The target is a plasmid stabilization protein from Pseudomonadota, or possibly one domain of it.

Target sequence: MRLVQWSNDALDDLEKQIVHIAMDNATAARQVAKRIRETGDALKEFATGRPGRVSGTYEKSVNRLPYIIVYALNDGDTVLTILRVVHTARNWPEDDWPER

Starting antibody Fv, with heavy and light chains each numbered sequentially: VH: QVQLLESGGKLVKPGGSLRLSCAASGFNFLLYLMIWIRQAPGKGLEWISYIWSRTEATIYADSLMGRFTISRDNAKNSLYLQMNSLRTEDTAVYYCARRIPDFFSPITDDTMKIHWGQGTLVTVSS VL: DIVMTQSPLSLPVTPGEPASISCRSSQSLLDSDGDNMLEWYLQKPGQSPQLLIYLASNRFSGVPDRFSGSGSGTDFTLKISRVEAEDAGVYYCMQSYENKRTFGGGTKVEIK

Structure prediction before any mutation:
Amino acid sequence: MRLVQWSNDALDDLEKQIVHIAMDNATAARQVAKRIRETGDALKEFATGRPGRVSGTYEKSVNRLPYIIVYALNDGDTVLTILRVVHTARNWPEDDWPER
Amino acid sequence: QVQLLESGGKLVKPGGSLRLSCAASGFNFLLYLMIWIRQAPGKGLEWISYIWSRTEATIYADSLMGRFTISRDNAKNSLYLQMNSLRTEDTAVYYCARRIPDFFSPITDDTMKIHWGQGTLVTVSS
Amino acid sequence: DIVMTQSPLSLPVTPGEPASISCRSSQSLLDSDGDNMLEWYLQKPGQSPQLLIYLASNRFSGVPDRFSGSGSGTDFTLKISRVEAEDAGVYYCMQSYENKRTFGGGTKVEIK
């Protein structure tokens, strides 16, 4: 198994997505957060994402939800860093993609 | 060692204002939502407000009627409560508390652990 | 706001006897995962509150097994099978179903 860590940008993305939902529906917010965390944590065993739009990154869709987890493998594939959590209905401006 | 230290509680006249502070140390402040809870003398616990760590989004009890503002300074590991238009019923011990946000972590013993400060007394009296 | 109603308000108990505290919410606390979003706290004299039970029935680490929580939806119960002297204090239920948390009014357990 590899180590999974969440970057500060990914934690910021996650909180922004969840707070937006929670203001209207706390129960839905808990469900969405759980699905995103479980999808990210599962990458420790199987890094099943597809090559991402930015070279050196990978993307994993959150099943049946409009979210994508963007990650990179560092340190000889022993560490997986989750870089961003992105809503699929939103275009990615190339300048917003995390570099670190 | 986790420490939460409230300060700023004092005697204030009705209609006055007061700012409470809570200094946090011994943990990563950015991982925790911060909470104010109060307890009037001889009365039960009343949740006041919490503030999310990264977005600083806020939720308030309706009973405050917009008179209180929670804020945090993540660079200084500090939580604040600005209290305006104070009334005698605001007399209470005010507790600072921290908790990992329910939404970001599984509900377990570790994530349900709340650390409370010792409280600071606010007295509103004419 | 979700109103939390506790009974009784005061509960004198002889050491070694059982105690039971009721908490009722104005709406269901059952979330879509089937979890009851209810917590029980004890505030001993001169101390900050401490967590006893979360998700209605899960004992927090270090809480003695004489404490048990039960119930679902709107009706919840905290039971102490054999009350000990250190159990004296005020017990509160709290809902975490909504962002705006609310506490019950408290139940003062006194050792006779």

All structures and effects on binding described here come from computation, and none has been measured in an experiment.

## Round 1: heavy Arg54Ile

Heavy Arg54Ile, in CDR-H2, makes predicted affinity fall sharply. In the parent, the best design so far, this arginine forms a salt bridge with target Asp12, lies against Leu11, Asp12 and Glu15, and makes a backbone hydrogen bond to Glu15. With isoleucine, the antibody cannot be placed reliably on the target. A short, branched hydrocarbon probably lacks both the reach and the positive charge that this acidic patch favors. The parent stays.

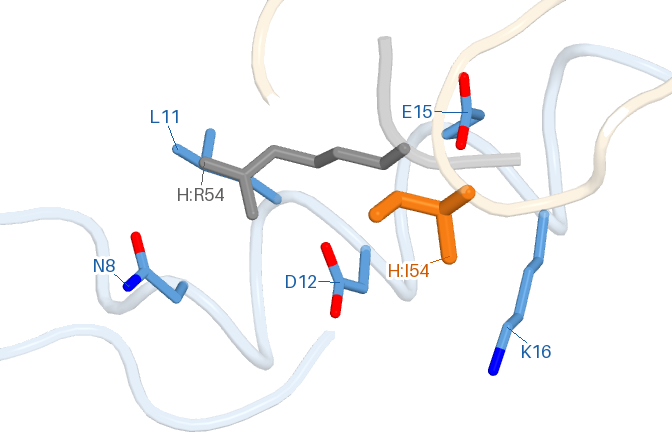
Heavy Arg54Ile, with the old side chain in gray, the new one in orange, and target Asn8, Leu11, Asp12, Glu15 and Lys16 in blue. Only one of the repeated predictions is pictured each time, with dashes for its possible hydrogen bonds; some don't hold up in repeat predictions, and the text doesn't count them.

## Round 2: heavy Leu31Met

With heavy Leu31Met, in CDR-H1, predicted affinity rises. Leucine has no consistent contact with the target, whereas methionine just reaches target Leu11. Heavy Arg54 also gains a hydrogen bond to target Asn8. The longer, more flexible side chain may suit this hydrophobic spot, though the benefit could also come through the arginine. This design becomes the parent.

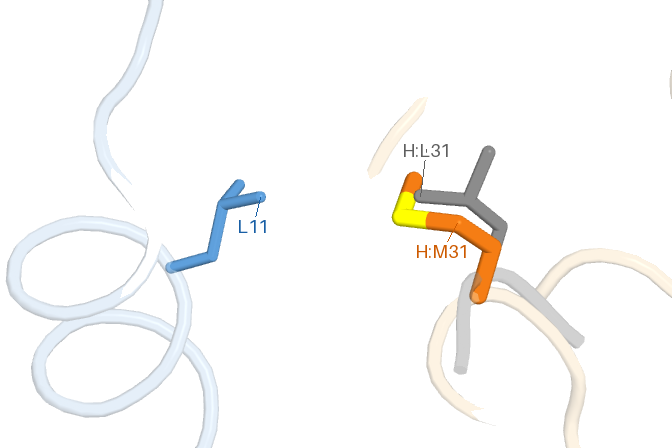
Heavy Leu31Met beside target Leu11.

## Round 3: light Leu30Val

Light Leu30Val leaves predicted affinity about the same. Neither side chain at this CDR-L1 position engages the target steadily. Elsewhere, light Ser32 gains packing against target Gln31, and heavy Phe103 loses a backbone hydrogen bond to target Arg37. These shifts may offset each other or simply matter little. Leucine is retained.

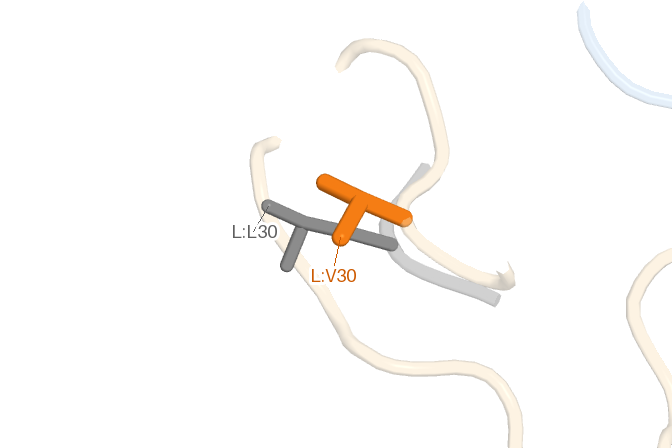
Light Leu30Val, with no target residue near enough to show.

## Round 4: light Asp33Ser

Light Asp33Ser gives neither a better nor a poorer predicted binder. The CDR-L1 aspartate hydrogen-bonds to target Gln31 and forms a salt bridge with Lys34, while serine only grazes Gln31. Exposed polar pairs often contribute little because water is a competing partner, which may explain why these can be lost so cheaply. The parent is unchanged.

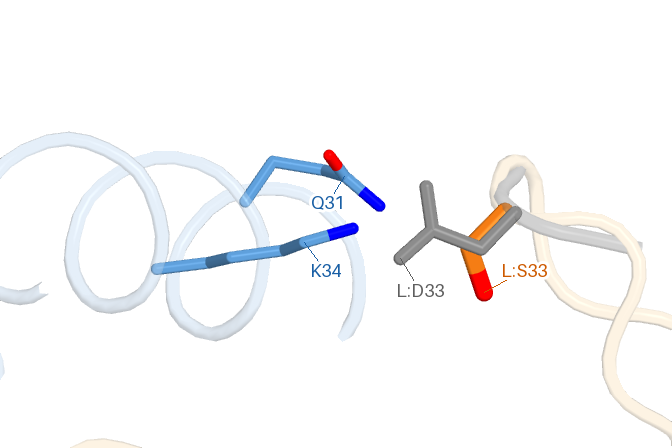
Light Asp33Ser with target Gln31 and Lys34.

## Round 5: light Ser32Ala

Predicted affinity holds steady with light Ser32Ala, also in CDR-L1. Removing the hydroxyl replaces a hydrogen bond to target Gln31 with simple packing against the same residue. Together with the previous round, this suggests that neither hydrogen bond to Gln31 is essential on its own. The change is not kept.

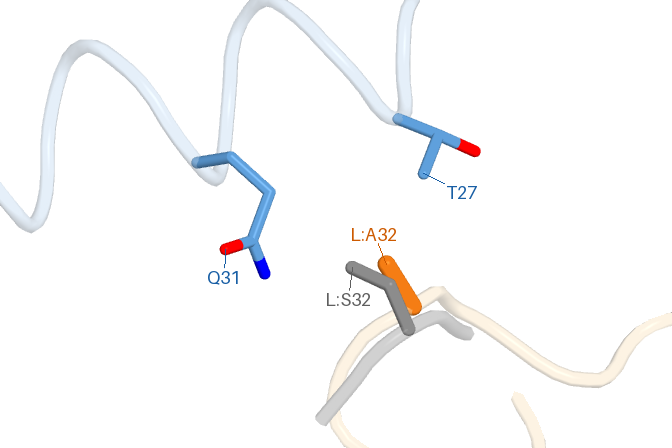
Light Ser32Ala near target Thr27 and Gln31.

## Round 6: light Asp31Trp

Light Asp31Trp yields a poorer predicted binder. The parent's CDR-L1 aspartate forms a salt bridge with target Arg30. Tryptophan instead rests against target Ala26, Thr27 and Arg30, and light Tyr97 loses its backbone hydrogen bond to Arg30. The large ring adds surface contact, but apparently not enough to replace the polar interactions around that arginine. Aspartate stays.

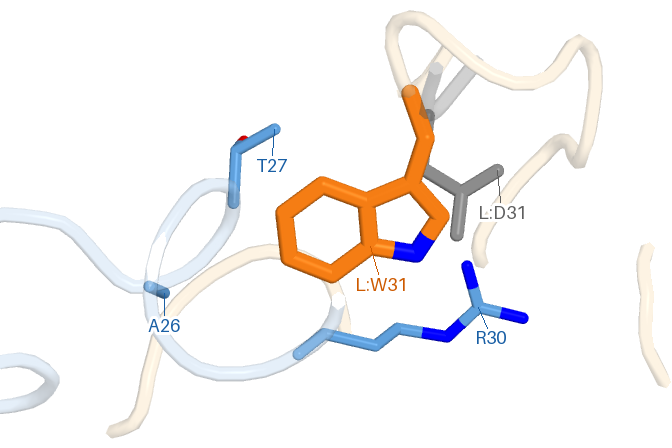
Light Asp31Trp with target Ala26, Thr27 and Arg30.

## Round 7: heavy Met112Ser and light Glu98Gly

Heavy Met112Ser in CDR-H3 and light Glu98Gly in CDR-L3 are made together, and predicted affinity rises. Heavy position 112 has no regular target contact before or after, and light position 98 only brushes target Ala26 in either form. Heavy Met31, however, now packs properly against target Leu11. Smaller side chains may let the loops settle differently, but neither change is tested alone, so neither can take the credit. Both enter the new parent.

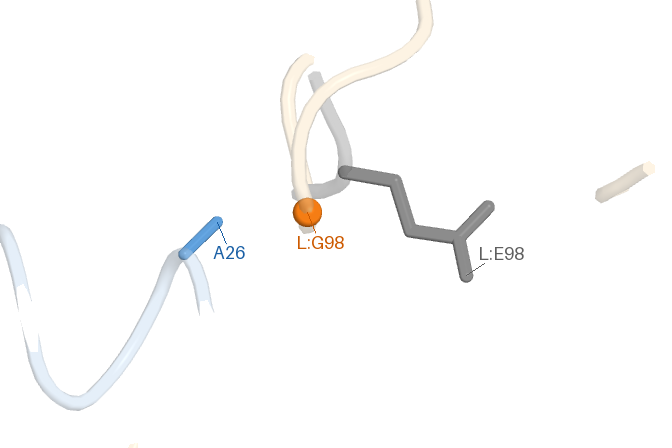
Light Glu98Gly beside target Ala26.

## Round 8: heavy Glu56Gly

Heavy Glu56Gly has no clear effect on predicted affinity. This CDR-H2 position makes only glancing contact with target Glu15, whether it holds glutamate or glycine. Removing a negative charge near another might be expected to help, but the two seem to interact too weakly for it to matter. The parent stands.

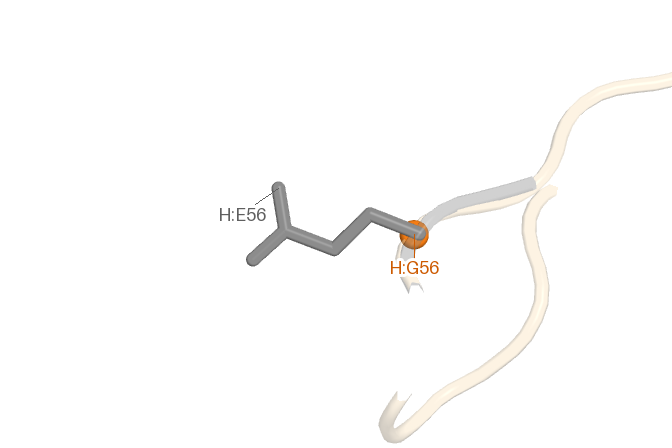
Heavy Glu56Gly, with no target residue within drawing range.

## Round 9: heavy Leu33Ile

After heavy Leu33Ile, in CDR-H1, predicted affinity is essentially unchanged. The change moves a branch point while preserving size and hydrophobicity, and neither residue makes lasting contact with the target. It is not carried forward.

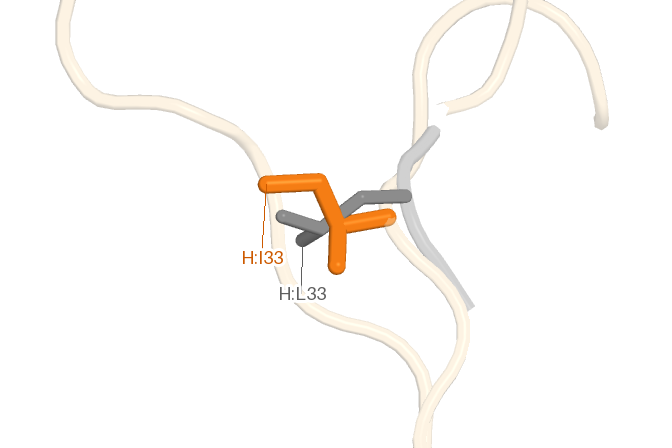
Heavy Leu33Ile, with no target residue close enough to appear.

## Round 10: heavy Ser105Asn

Heavy Ser105Asn makes a comparable predicted binder. Both small polar residues at this CDR-H3 position only skim target Arg37, so the amide finds no new hydrogen bond. Neighboring heavy Pro106 loses its packing against Arg37 at no evident cost, suggesting that this edge of the interface contributes little. Serine remains.

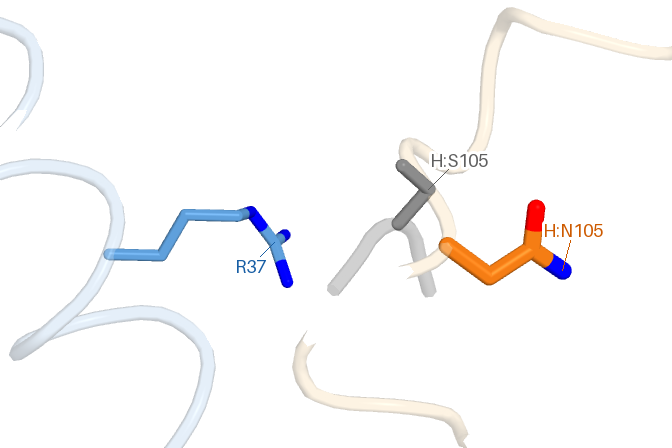
Heavy Ser105Asn next to target Arg37.

## Round 11: light Asp35Glu

With light Asp35Glu, predicted affinity stays level. Glutamate keeps the negative charge and extends it by one methylene group, yet this CDR-L1 position still forms no stable contact with the target. Although target Arg30 is nearby, the extra reach produces no salt bridge. The parent is kept.

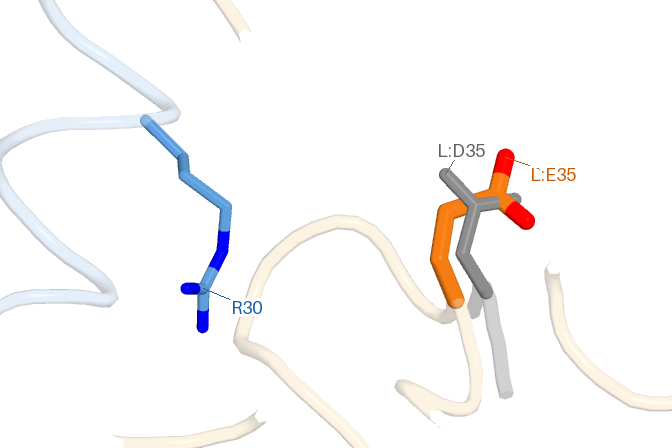
Light Asp35Glu near target Arg30.

## Round 12: heavy Arg54Lys and heavy Asp102Gly

Combining heavy Arg54Lys with heavy Asp102Gly gives a far poorer predicted binder. In the parent, Arg54 ties CDR-H2 to target Asn8, Leu11, Asp12 and Glu15, while Asp102 in CDR-H3 makes only marginal contact with target Arg30. The variant has no dependable modelled pose.

Lysine preserves the charge but lacks arginine's flat guanidinium group, which can donate several hydrogen bonds at once. Round 1 makes that loss a plausible cause, but glycine could also loosen CDR-H3, and the effects cannot be separated here. Both changes are dropped.

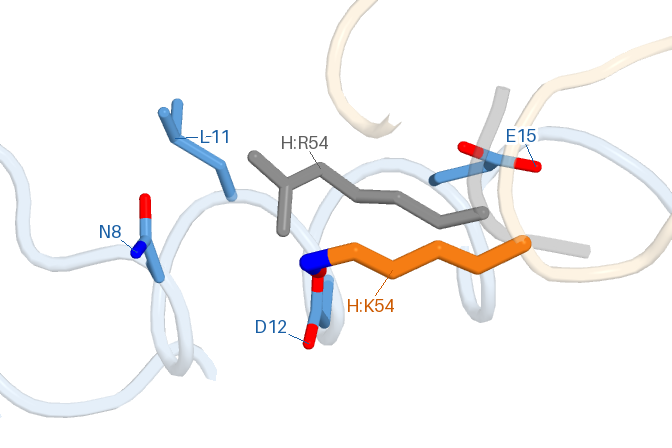
Heavy Arg54Lys with target Asn8, Leu11, Asp12 and Glu15.

## Round 13: light Arg101Tyr

Light Arg101Tyr, in CDR-L3, produces a better predicted binder. Neither arginine nor tyrosine touches the target consistently, so the contacts do not explain the gain. Exchanging a charged side chain for an aromatic one might improve packing within the antibody, but that is conjecture. Tyrosine is carried forward in the new parent.

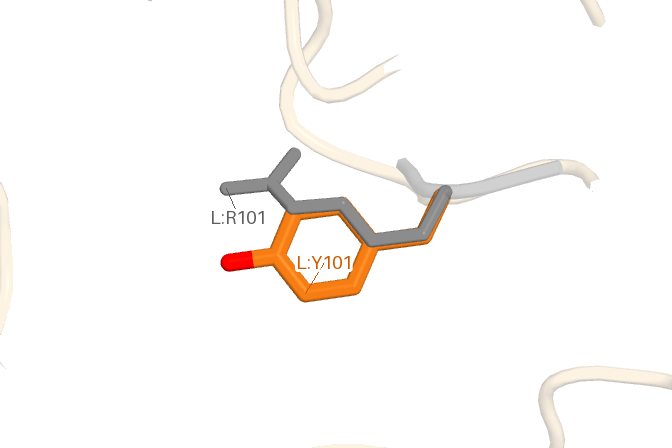
Light Arg101Tyr, with no target residue near enough to be drawn.

## Round 14: heavy Ser105Ala

Predicted affinity barely moves with heavy Ser105Ala. In the current parent, this CDR-H3 serine has no persistent target contact, and alanine just grazes target Arg37. Serine, asparagine and alanine all appear acceptable, so the hydroxyl probably does little. The change is set aside.

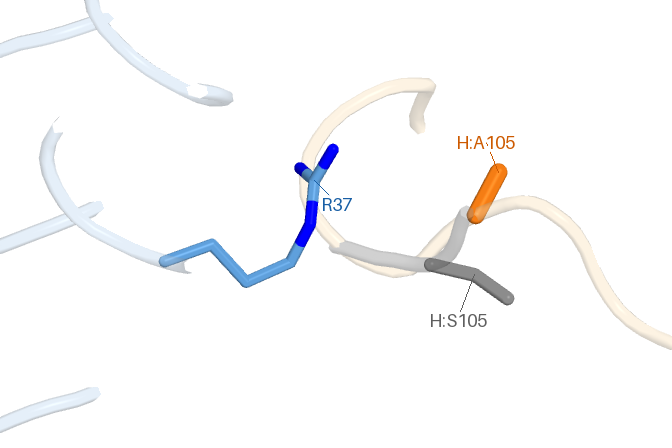
Heavy Ser105Ala beside target Arg37.

## Round 15: heavy Glu56Gly

Heavy Glu56Gly, now made in the parent carrying light Tyr101, again leaves predicted affinity about where it was. Contact with target Glu15 remains faint with either residue. This time, heavy Trp52 gains packing against target Ile18, and heavy Ala57 against target Val19. Glycine may let CDR-H2 shift a little, but the added contacts bring no clear benefit. Glutamate stays.

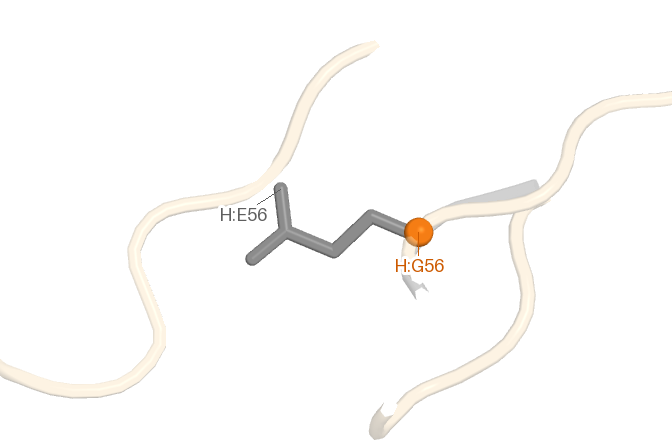
Heavy Glu56Gly, with no target residue close enough to display.

## Round 16: heavy Phe103Val

Heavy Phe103Val, in CDR-H3, is about as good a predicted binder as the parent. Phenylalanine sits against target Ile18 and Ala33. Valine keeps those contacts and adds target Leu14, while heavy Met31 loses its packing on target Leu11. This nonpolar patch seems to accept a much smaller hydrophobic residue with no need for an aromatic ring. The parent remains.

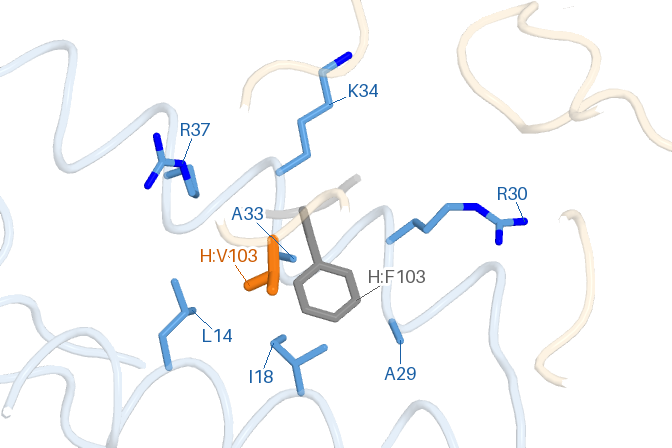
Heavy Phe103Val among target residues including Leu14, Ile18 and Ala33.

## Round 17: heavy Arg54Met

With heavy Arg54Met, predicted affinity falls steeply. Methionine still lies against target Asp12 and Glu15 and keeps the backbone hydrogen bond to Glu15. It loses the salt bridge to Asp12, the hydrogen bond to Asn8 and the packing on Leu11. Heavy Met31 also comes away from target Leu11, and light Asp31 loses its salt bridge with target Arg30.

New contacts, heavy Asp102 against target Arg30 and a backbone hydrogen bond from heavy Phe103 to target Arg37, do not compensate. Since methionine supplies length and flexibility, the likely missing ingredient is arginine's charged, hydrogen-bonding tip, which fits the other variants at this position too. Arginine is retained.

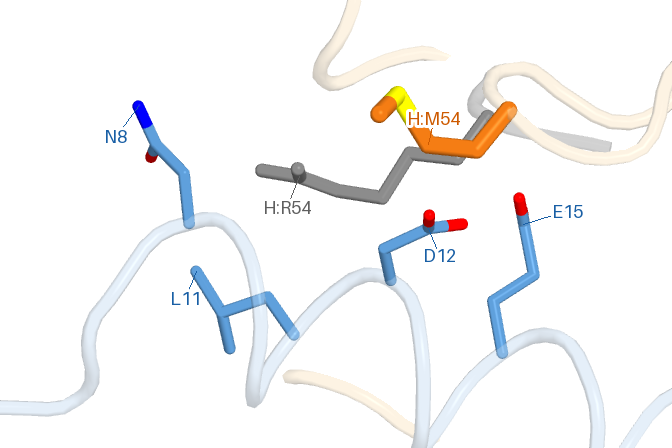
Heavy Arg54Met with target Asn8, Leu11, Asp12 and Glu15.

## Round 18: heavy Phe103Leu

Heavy Phe103Leu leaves predicted affinity much as it is. Leucine packs against target Arg30 in place of the phenylalanine's partners, Ile18 and Ala33. As with valine, the position appears able to accommodate a different hydrophobic shape by finding different contacts. The change is not adopted.

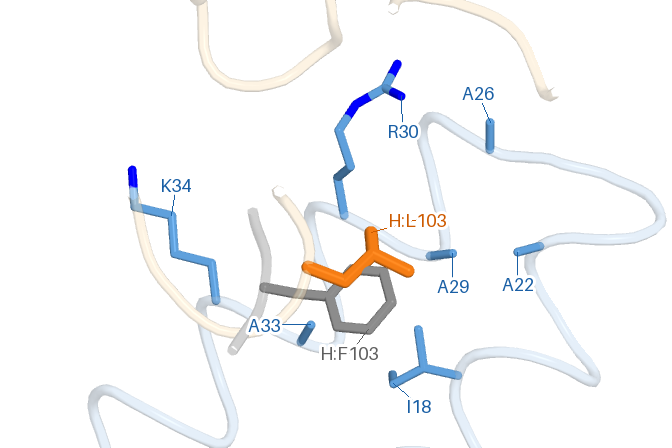
Heavy Phe103Leu among target residues including Ile18, Arg30 and Ala33.

## What the predictions favor

The best design is the parent from round 13, a far better predicted binder than the start. It carries heavy Leu31Met and Met112Ser, and light Glu98Gly and Arg101Tyr.

Final sequence: VH: QVQLLESGGKLVKPGGSLRLSCAASGFNFLMYLMIWIRQAPGKGLEWISYIWSRTEATIYADSLMGRFTISRDNAKNSLYLQMNSLRTEDTAVYYCARRIPDFFSPITDDTSKIHWGQGTLVTVSS VL: DIVMTQSPLSLPVTPGEPASISCRSSQSLLDSDGDNMLEWYLQKPGQSPQLLIYLASNRFSGVPDRFSGSGSGTDFTLKISRVEAEDAGVYYCMQSYGNKYTFGGGTKVEIK

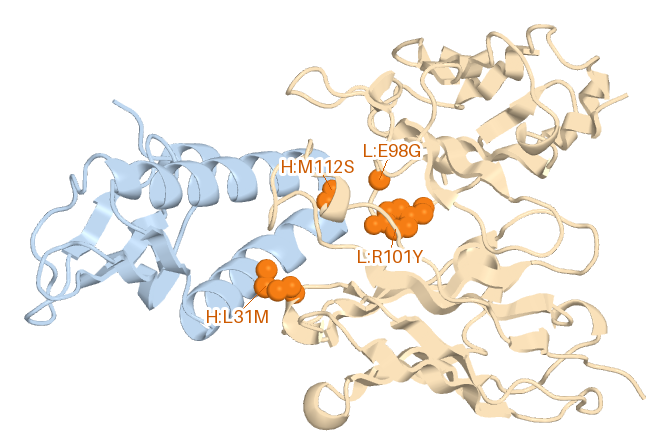
The final complex, with the target in pale blue, the antibody in pale orange and the side chains that differ from the start as orange spheres.

The modelled antibody binds a helical surface, and the predictions most strongly favor arginine at heavy 54, facing target Asn8, Asp12 and Glu15. Beside it, heavy Ser53 and Thr55 hydrogen-bond to Glu15, although neither was varied. At the other charged site, a small acidic residue at light 31 is favored opposite target Arg30, supported by the backbone hydrogen bond from light Tyr97.

Hydrophobic contacts accompany these polar anchors. Methionine is preferred to leucine at heavy 31, next to target Leu11, while heavy 103 accepts phenylalanine, valine or leucine. Heavy Trp52 and Ile59 cover target Val19 and Met23 respectively, but their importance is untested. Heavy Ser112 with light Gly98, and light Tyr101, are also favored despite little or no direct contact.

The predictions argue against replacing heavy Arg54, especially with a nonpolar residue, and against trading the charge at light 31 for aromatic bulk. The changes tried at light 30, 32, 33 and 35 and heavy 33, 56 and 105 are tolerated but offer no clear gain in predicted affinity.